Scientist: The target is a peptidase inhibitor of family I36 from Micromonospora: MRVVAAGTLMSGAAVTATATPAEAAALNCPYPYTCLYDFNKVMMHRYQVVTSTFQSVSDGADVAYGVNSRNDDVVFVRYTNGLVRCMPAGTPNTIYDVGYYGVTNGIRIDSSSSCGSTIKVPVA

The starting design is a 93-residue minibinder: NILDWLIENIRILRAILQALRARVERRGAEDPENAKLLREIQRLIGRLNMQLNHVQRFRAAGGQGESEEEEEDPRQVQRDKLREVEEIYRRVV

In silico complex, binder last:
Amino acid sequence: MRVVAAGTLMSGAAVTATATPAEAAALNCPYPYTCLYDFNKVMMHRYQVVTSTFQSVSDGADVAYGVNSRNDDVVFVRYTNGLVRCMPAGTPNTIYDVGYYGVTNGIRIDSSSSCGSTIKVPVA
Amino acid sequence: NILDWLIENIRILRAILQALRARVERRGAEDPENAKLLREIQRLIGRLNMQLNHVQRFRAAGGQGESEEEEEDPRQVQRDKLREVEEIYRRVV
């Protein structure tokens, strides 16, 4: 069953570039969490506290995907190379390619509903 | 052009890593050092897949998209990835 979900897509084409809403729901990031997943889509971390500073992320080299289940709070992701990126609010069914920019070392849930000028994490 | 080069480079690196992964799997994934190496290979394949998906979307959109990050020199980014692949190769071979 897991192999069918992960690697044996009916399409027969290359692995699709965009996760479906069903795949996002299957990751099951419950409100009001920010959830981080490894490259096998196994949840590694979840965060629910709005903070003024970044919370540490252990094993950040394994972090591949993220979901922001919050309706009105954005999530900032920090990387060891100094980059900061944003997972928009109101996107509980969107999987973000958090691992795209490198090794994750910080997460901050912010009470703002907008990413502002902070560049968004790519949608998976 | 540079997008075509980038797509081909990503595919080549991914193919090399897939071959290295298969070689390590044949040696035995239950060995702790091989298991660690397989995780490292999977991470890099995963990041290459993410990169490929986004480059292909960018090209399909006519080279227009958000972000000032797209100013990074893609040749330097890929040289860094090549160094990672070479390090894995030395540990497998």

Where do they meet?

Colleague: Mainly along the binder's second helix, which lies against target residues F39, A61, D62, A64, Y65, D97, G99 and Y100 and reaches V123 and A124. From the third helix, binder E69 forms a salt bridge with target R85 and touches I119. All structures and changes in binding here are computed, not measured.

Scientist: The first round is M50F. Binder M50 nestles among target F39, A64, Y65, D97, G99 and Y100. What does a ring do there?

Colleague: Predicted affinity falls sharply, and the binder has no reliable placement. This largely aromatic pocket may need a flexible chain that can follow its shape.

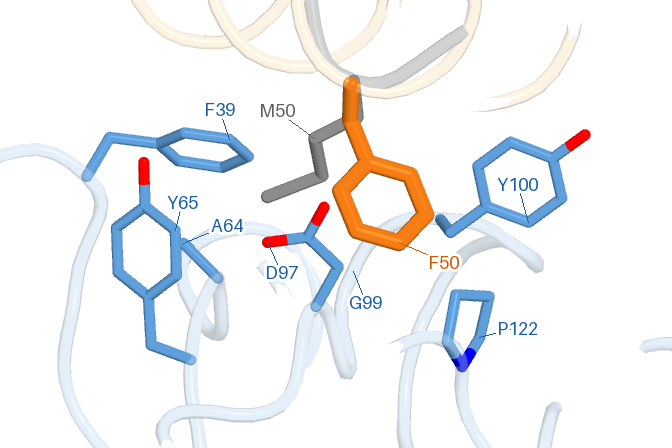
M50F is overlaid on the earlier pose near target F39, Y65 and Y100, with the old side chain gray, the new one orange and target residues blue. Each close-up shows one of several predicted models, with close polar atoms joined by dashes; a bond that most other predictions lack is treated as absent in the text.

Scientist: Next come R43K and M50H together. Binder R43 rests against target F39 and A61 and forms a salt bridge with D62, while M50 fills that pocket.

Colleague: The modelled interface deteriorates badly, leaving no trustworthy pose. Lysine keeps the charge but loses arginine's flat guanidinium group, and histidine is rigid and polar. Either could be responsible.

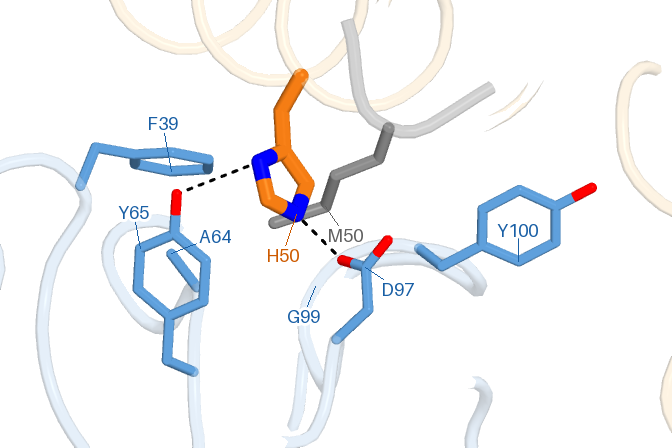
M50H is shown with target F39, A64, Y65 and Y100.

Scientist: What about H54L? Binder H54 leans on target Y100.

Colleague: Computed binding goes down steeply, and the docking becomes uncertain. Perhaps the site needs histidine's flat, polar ring, which leucine cannot imitate.

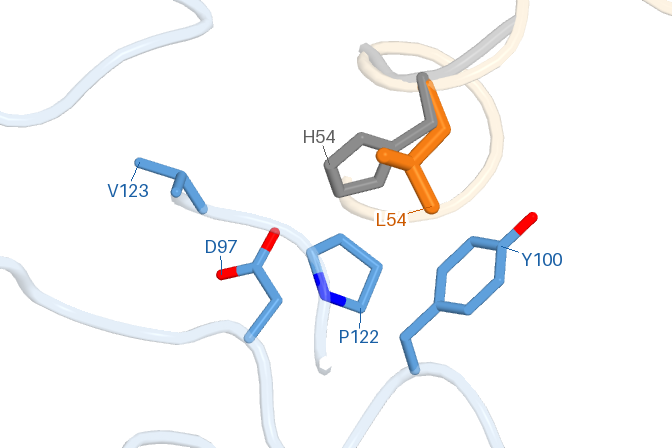
H54L is overlaid on the earlier pose near target D97, Y100 and P122.

Scientist: Then H54F with R57K? Binder H54 meets target Y100, and R57 hydrogen-bonds to the backbone of target V123 and A124.

Colleague: The pair is predicted to be very damaging, with no dependable complex. Both substitutions alter hydrogen-bonding groups, but this round cannot separate their effects.

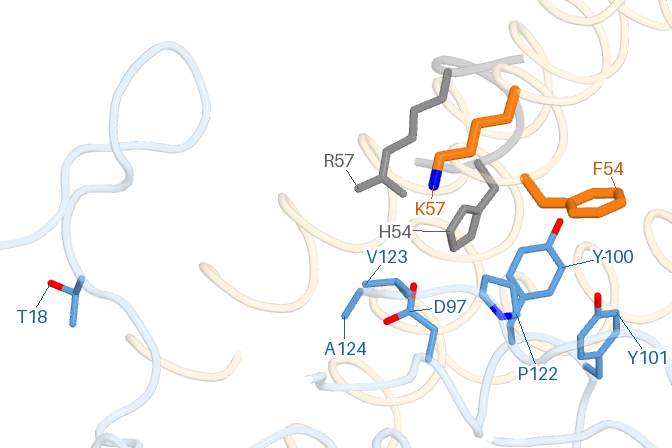
H54F and R57K appear with target Y100, V123 and A124.

Scientist: Now R47H. Binder R47 lies against target F39 and hydrogen-bonds to the backbone of A61 and G99.

Colleague: There is a large fall in predicted affinity, and no clear pose emerges. Histidine is probably too short to span those backbone groups.

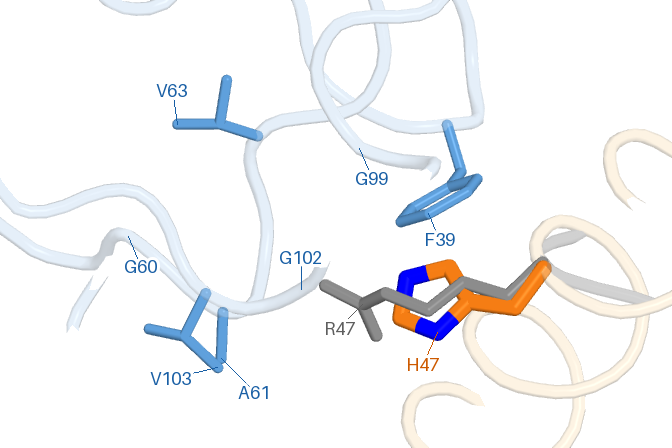
R47H is overlaid on the earlier pose near target F39, A61 and G99.

Scientist: And R57G with S67E? Binder R57 holds the backbone of target V123 and A124, while binder S67 has no regular partner.

Colleague: The modelled interface deteriorates severely and its geometry is unresolved. Glycine removes the hydrogen-bonding side chain and may loosen the helix, though the added glutamate could also contribute.

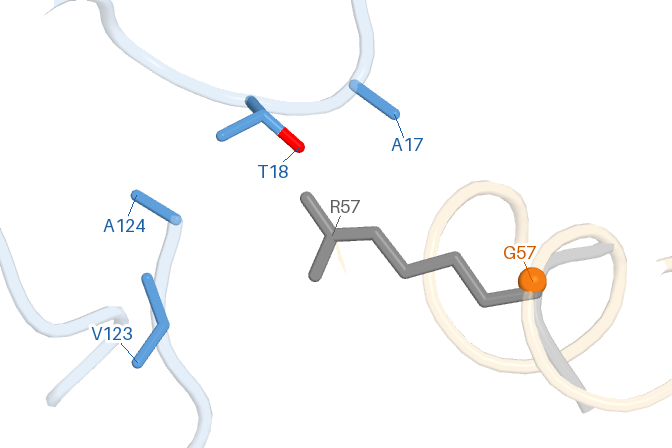
R57G is overlaid on the earlier pose near target V123 and A124.

Scientist: This round combines R43K and G46F. Binder R43 meets target F39, A61 and D62, and binder G46 just grazes F39.

Colleague: Computed binding goes far down, with no credible placement. A ring at 46 might crowd target F39. Both variants carrying R43K fare badly, but each includes another substitution.

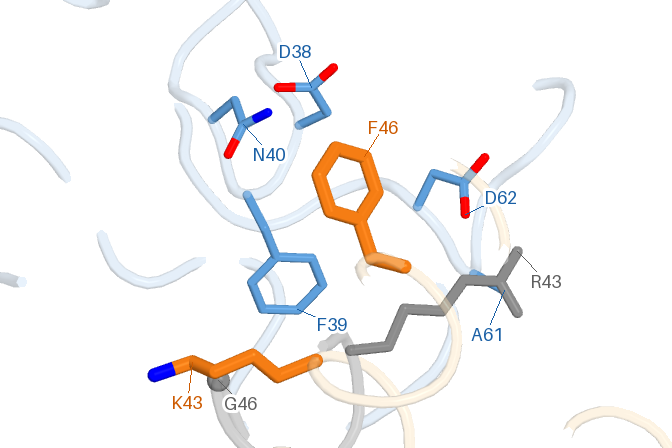
R43K and G46F are shown with target F39, A61 and D62.

Scientist: What of E68D? Binder E68, in the third helix, makes no lasting target contact.

Colleague: It is predicted to be tolerated, with about the same result, and is not kept. D68 finds no partner either, so its shorter length probably matters little.

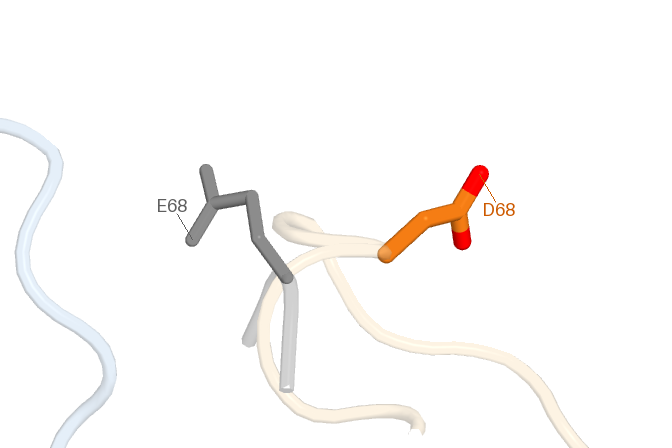
E68D is shown with the old binder laid onto the new pose and no target residue close enough to draw.

Scientist: And N53Q? Binder N53, in the second helix, also lacks a steady partner.

Colleague: Predicted affinity falls a long way, and the pose is no longer reliable. The contacts don't explain why one extra methylene costs so much.

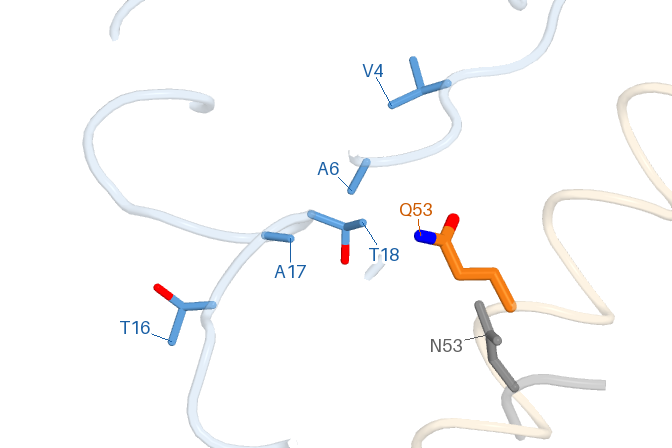
N53Q appears with target T16, A17 and T18.

Scientist: Next is E66D, at a binder loop position with no persistent target contact.

Colleague: Computed binding is essentially unchanged, so the starting design remains the current lead. D66 stays unengaged, and binder E68 now touches target I119 to no evident benefit.

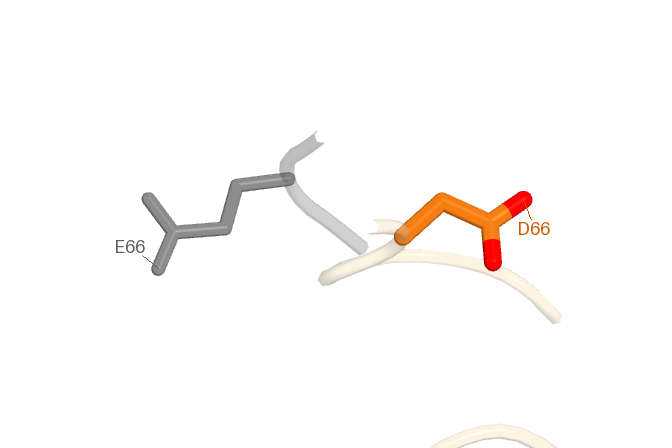
E66D is shown with the old binder laid onto the new pose and no target residue within drawing range.

Scientist: What does H54F do alone, replacing the histidine beside target Y100?

Colleague: It is predicted to be severely damaging even without R57K, and the binder's position is uncertain. Since leucine fares badly too, histidine's compact shape or polar nitrogens seem to matter.

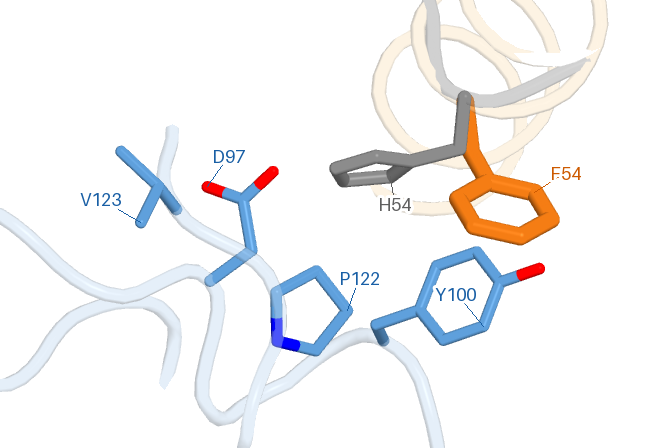
H54F is overlaid on the earlier pose near target D97, Y100 and P122.

Scientist: Now K81R. Binder K81, in the third helix, has no stable contact with the target.

Colleague: Predicted affinity rises greatly, and this becomes the current lead. R81 hydrogen-bonds to the backbone of target Y100, and the pose shifts. Binder R47 now lies against target G102, binder E72 touches and hydrogen-bonds to Y101, and binder R57 loses its bond to A124. Arginine's longer reach and extra donors plausibly anchor the third helix.

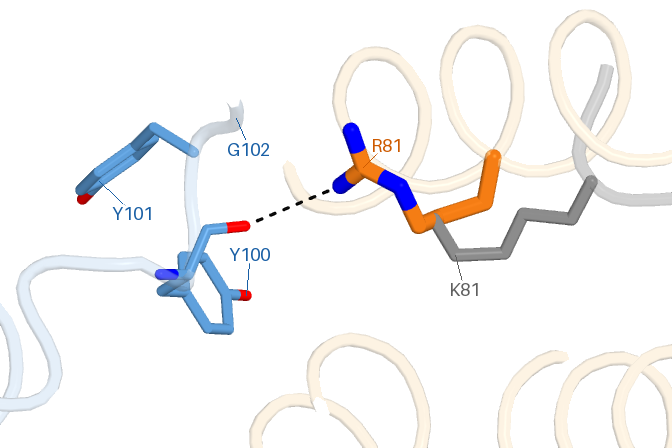
K81R is shown with target Y100, Y101 and G102.

Scientist: How does R47H fare on this background? Binder R47 now touches target F39 and G102 and bonds to the backbone of A61, G99 and G102.

Colleague: The modelled interface deteriorates drastically. The binder adopts a different pose, with H47 making no steady contact. R81 apparently cannot make up for that lost network.

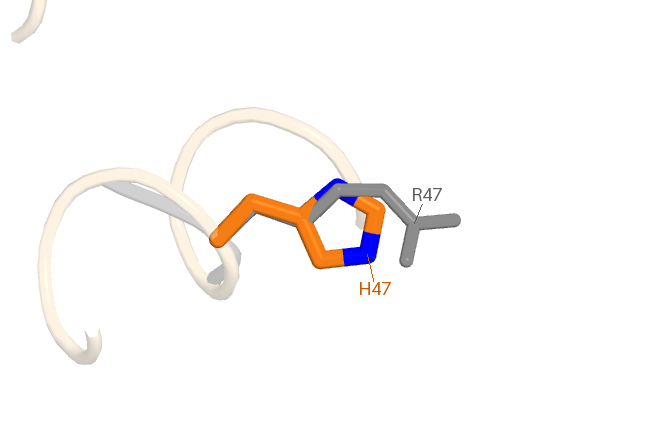
R47H is shown with the old binder laid onto the new pose and no target residue near enough to draw.

Scientist: Then M50R, replacing the methionine enclosed by target F39, A64, Y65, D97, G99 and Y100?

Colleague: Computed binding goes down heavily, and no convincing complex forms. Arginine is flexible, but it is larger and charged, even if target D97 is nearby. Together with phenylalanine and histidine, it suggests the pocket prefers something slim and nonpolar.

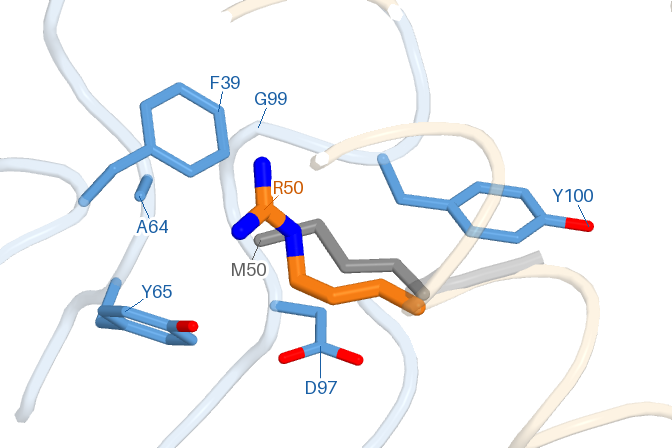
M50R is overlaid on the earlier pose near target F39, Y65, D97 and Y100.

Scientist: What about R21Q? Binder R21, in the first helix, has no consistent target partner.

Colleague: It is predicted to be advantageous and joins K81R in the current lead. Q21 has no partner either, although binder H54 gains contact with target P122. The effect is presumably indirect, and the contacts leave its cause open.

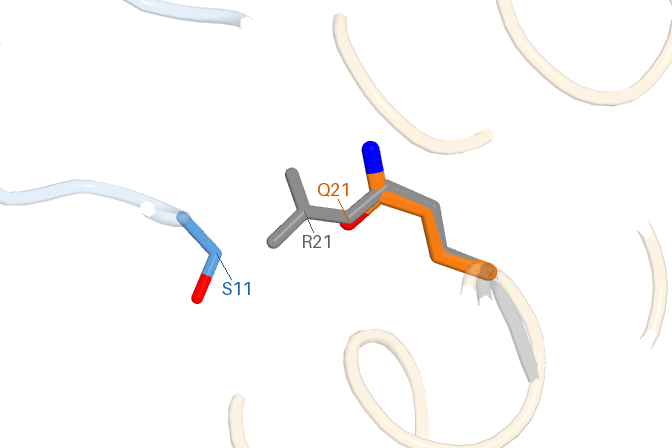
R21Q is shown near target S11, with the old binder laid onto the new pose.

Scientist: Next, Q51L with P74M. Binder Q51 rests on target Y100 in the current lead, while binder P74, in the third helix, has no steady contact.

Colleague: The modelled interface improves, and both are carried forward. L51 still lies against Y100, and M74 brushes it. Binder D73 takes over a salt bridge to target R85 from binder E72, and also touches and hydrogen-bonds to Y101. Leucine may suit the tyrosine ring better, and removing proline may regularize the helix, but neither can be credited alone.

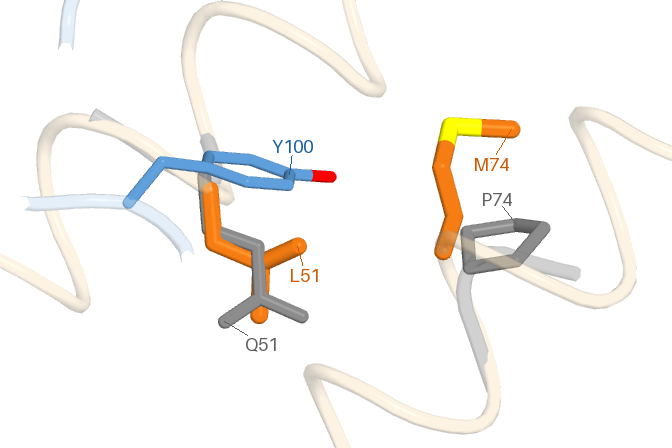
Q51L and P74M appear with target Y100.

Scientist: And R47A? Binder R47 still contacts target F39 and G102 and bonds to the backbone of A61, G99 and G102.

Colleague: Predicted affinity falls plainly, so the current lead stands. A47 only skims F39, while binder R43 adds close contact with target D62. Like histidine, alanine presumably cannot replace the backbone hydrogen bonds.

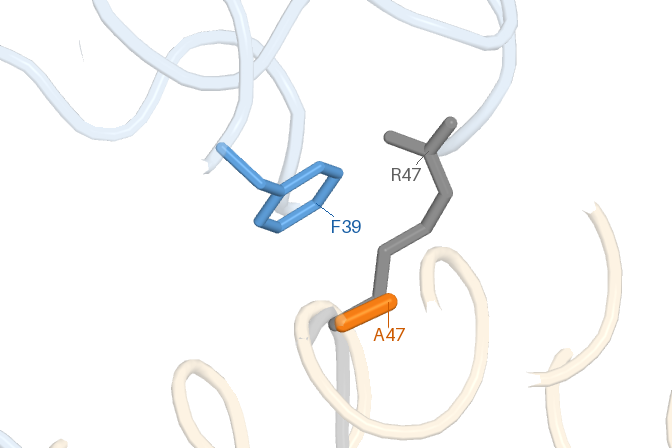
R47A is shown near target F39, with the old binder laid onto the new pose.

Scientist: Which design is best overall?

Colleague: The one with R21Q, Q51L, P74M and K81R, whose predicted binding is far better than the start's and whose interface is confidently modelled: NILDWLIENIRILRAILQALQARVERRGAEDPENAKLLREIQRLIGRLNMLLNHVQRFRAAGGQGESEEEEEDMRQVQRDRLREVEEIYRRVV

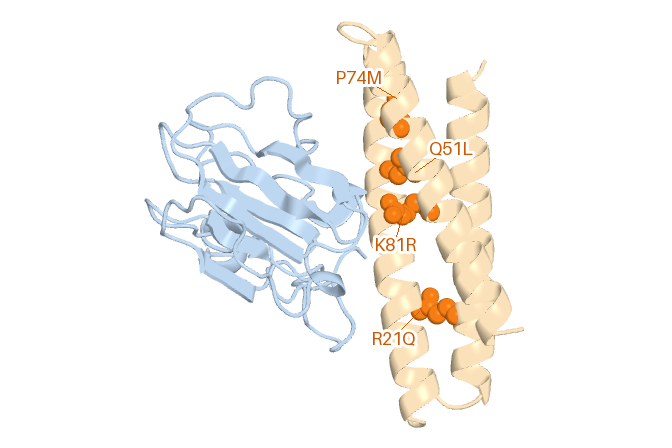
The final complex has the target pale blue, the binder pale orange and side chains differing from the start as orange spheres.

Scientist: So what does this target want from a binder?

Colleague: The predictions favor a slim, nonpolar methionine at binder 50, in the pocket lined by target F39, Y65 and Y100, and histidine at 54 against Y100 and P122. They favor arginines that reach the target backbone, with R47 bonding to A61, G99 and G102, and R81 to Y100.

Other contacts lack a substitution that isolates them. Binder R43 pairs with target D62, R57 bonds to the backbone of V123, and D73 engages R85 and Y101. Nonpolar binder L51 covers Y100, and V77 covers both Y100 and Y101.

The predictions argue against rings or arginine at 50, leucine or phenylalanine at 54, short side chains at 47 and, for unclear reasons, glutamine at 53. Shortening the acidic side chain at 66 or 68 makes little difference.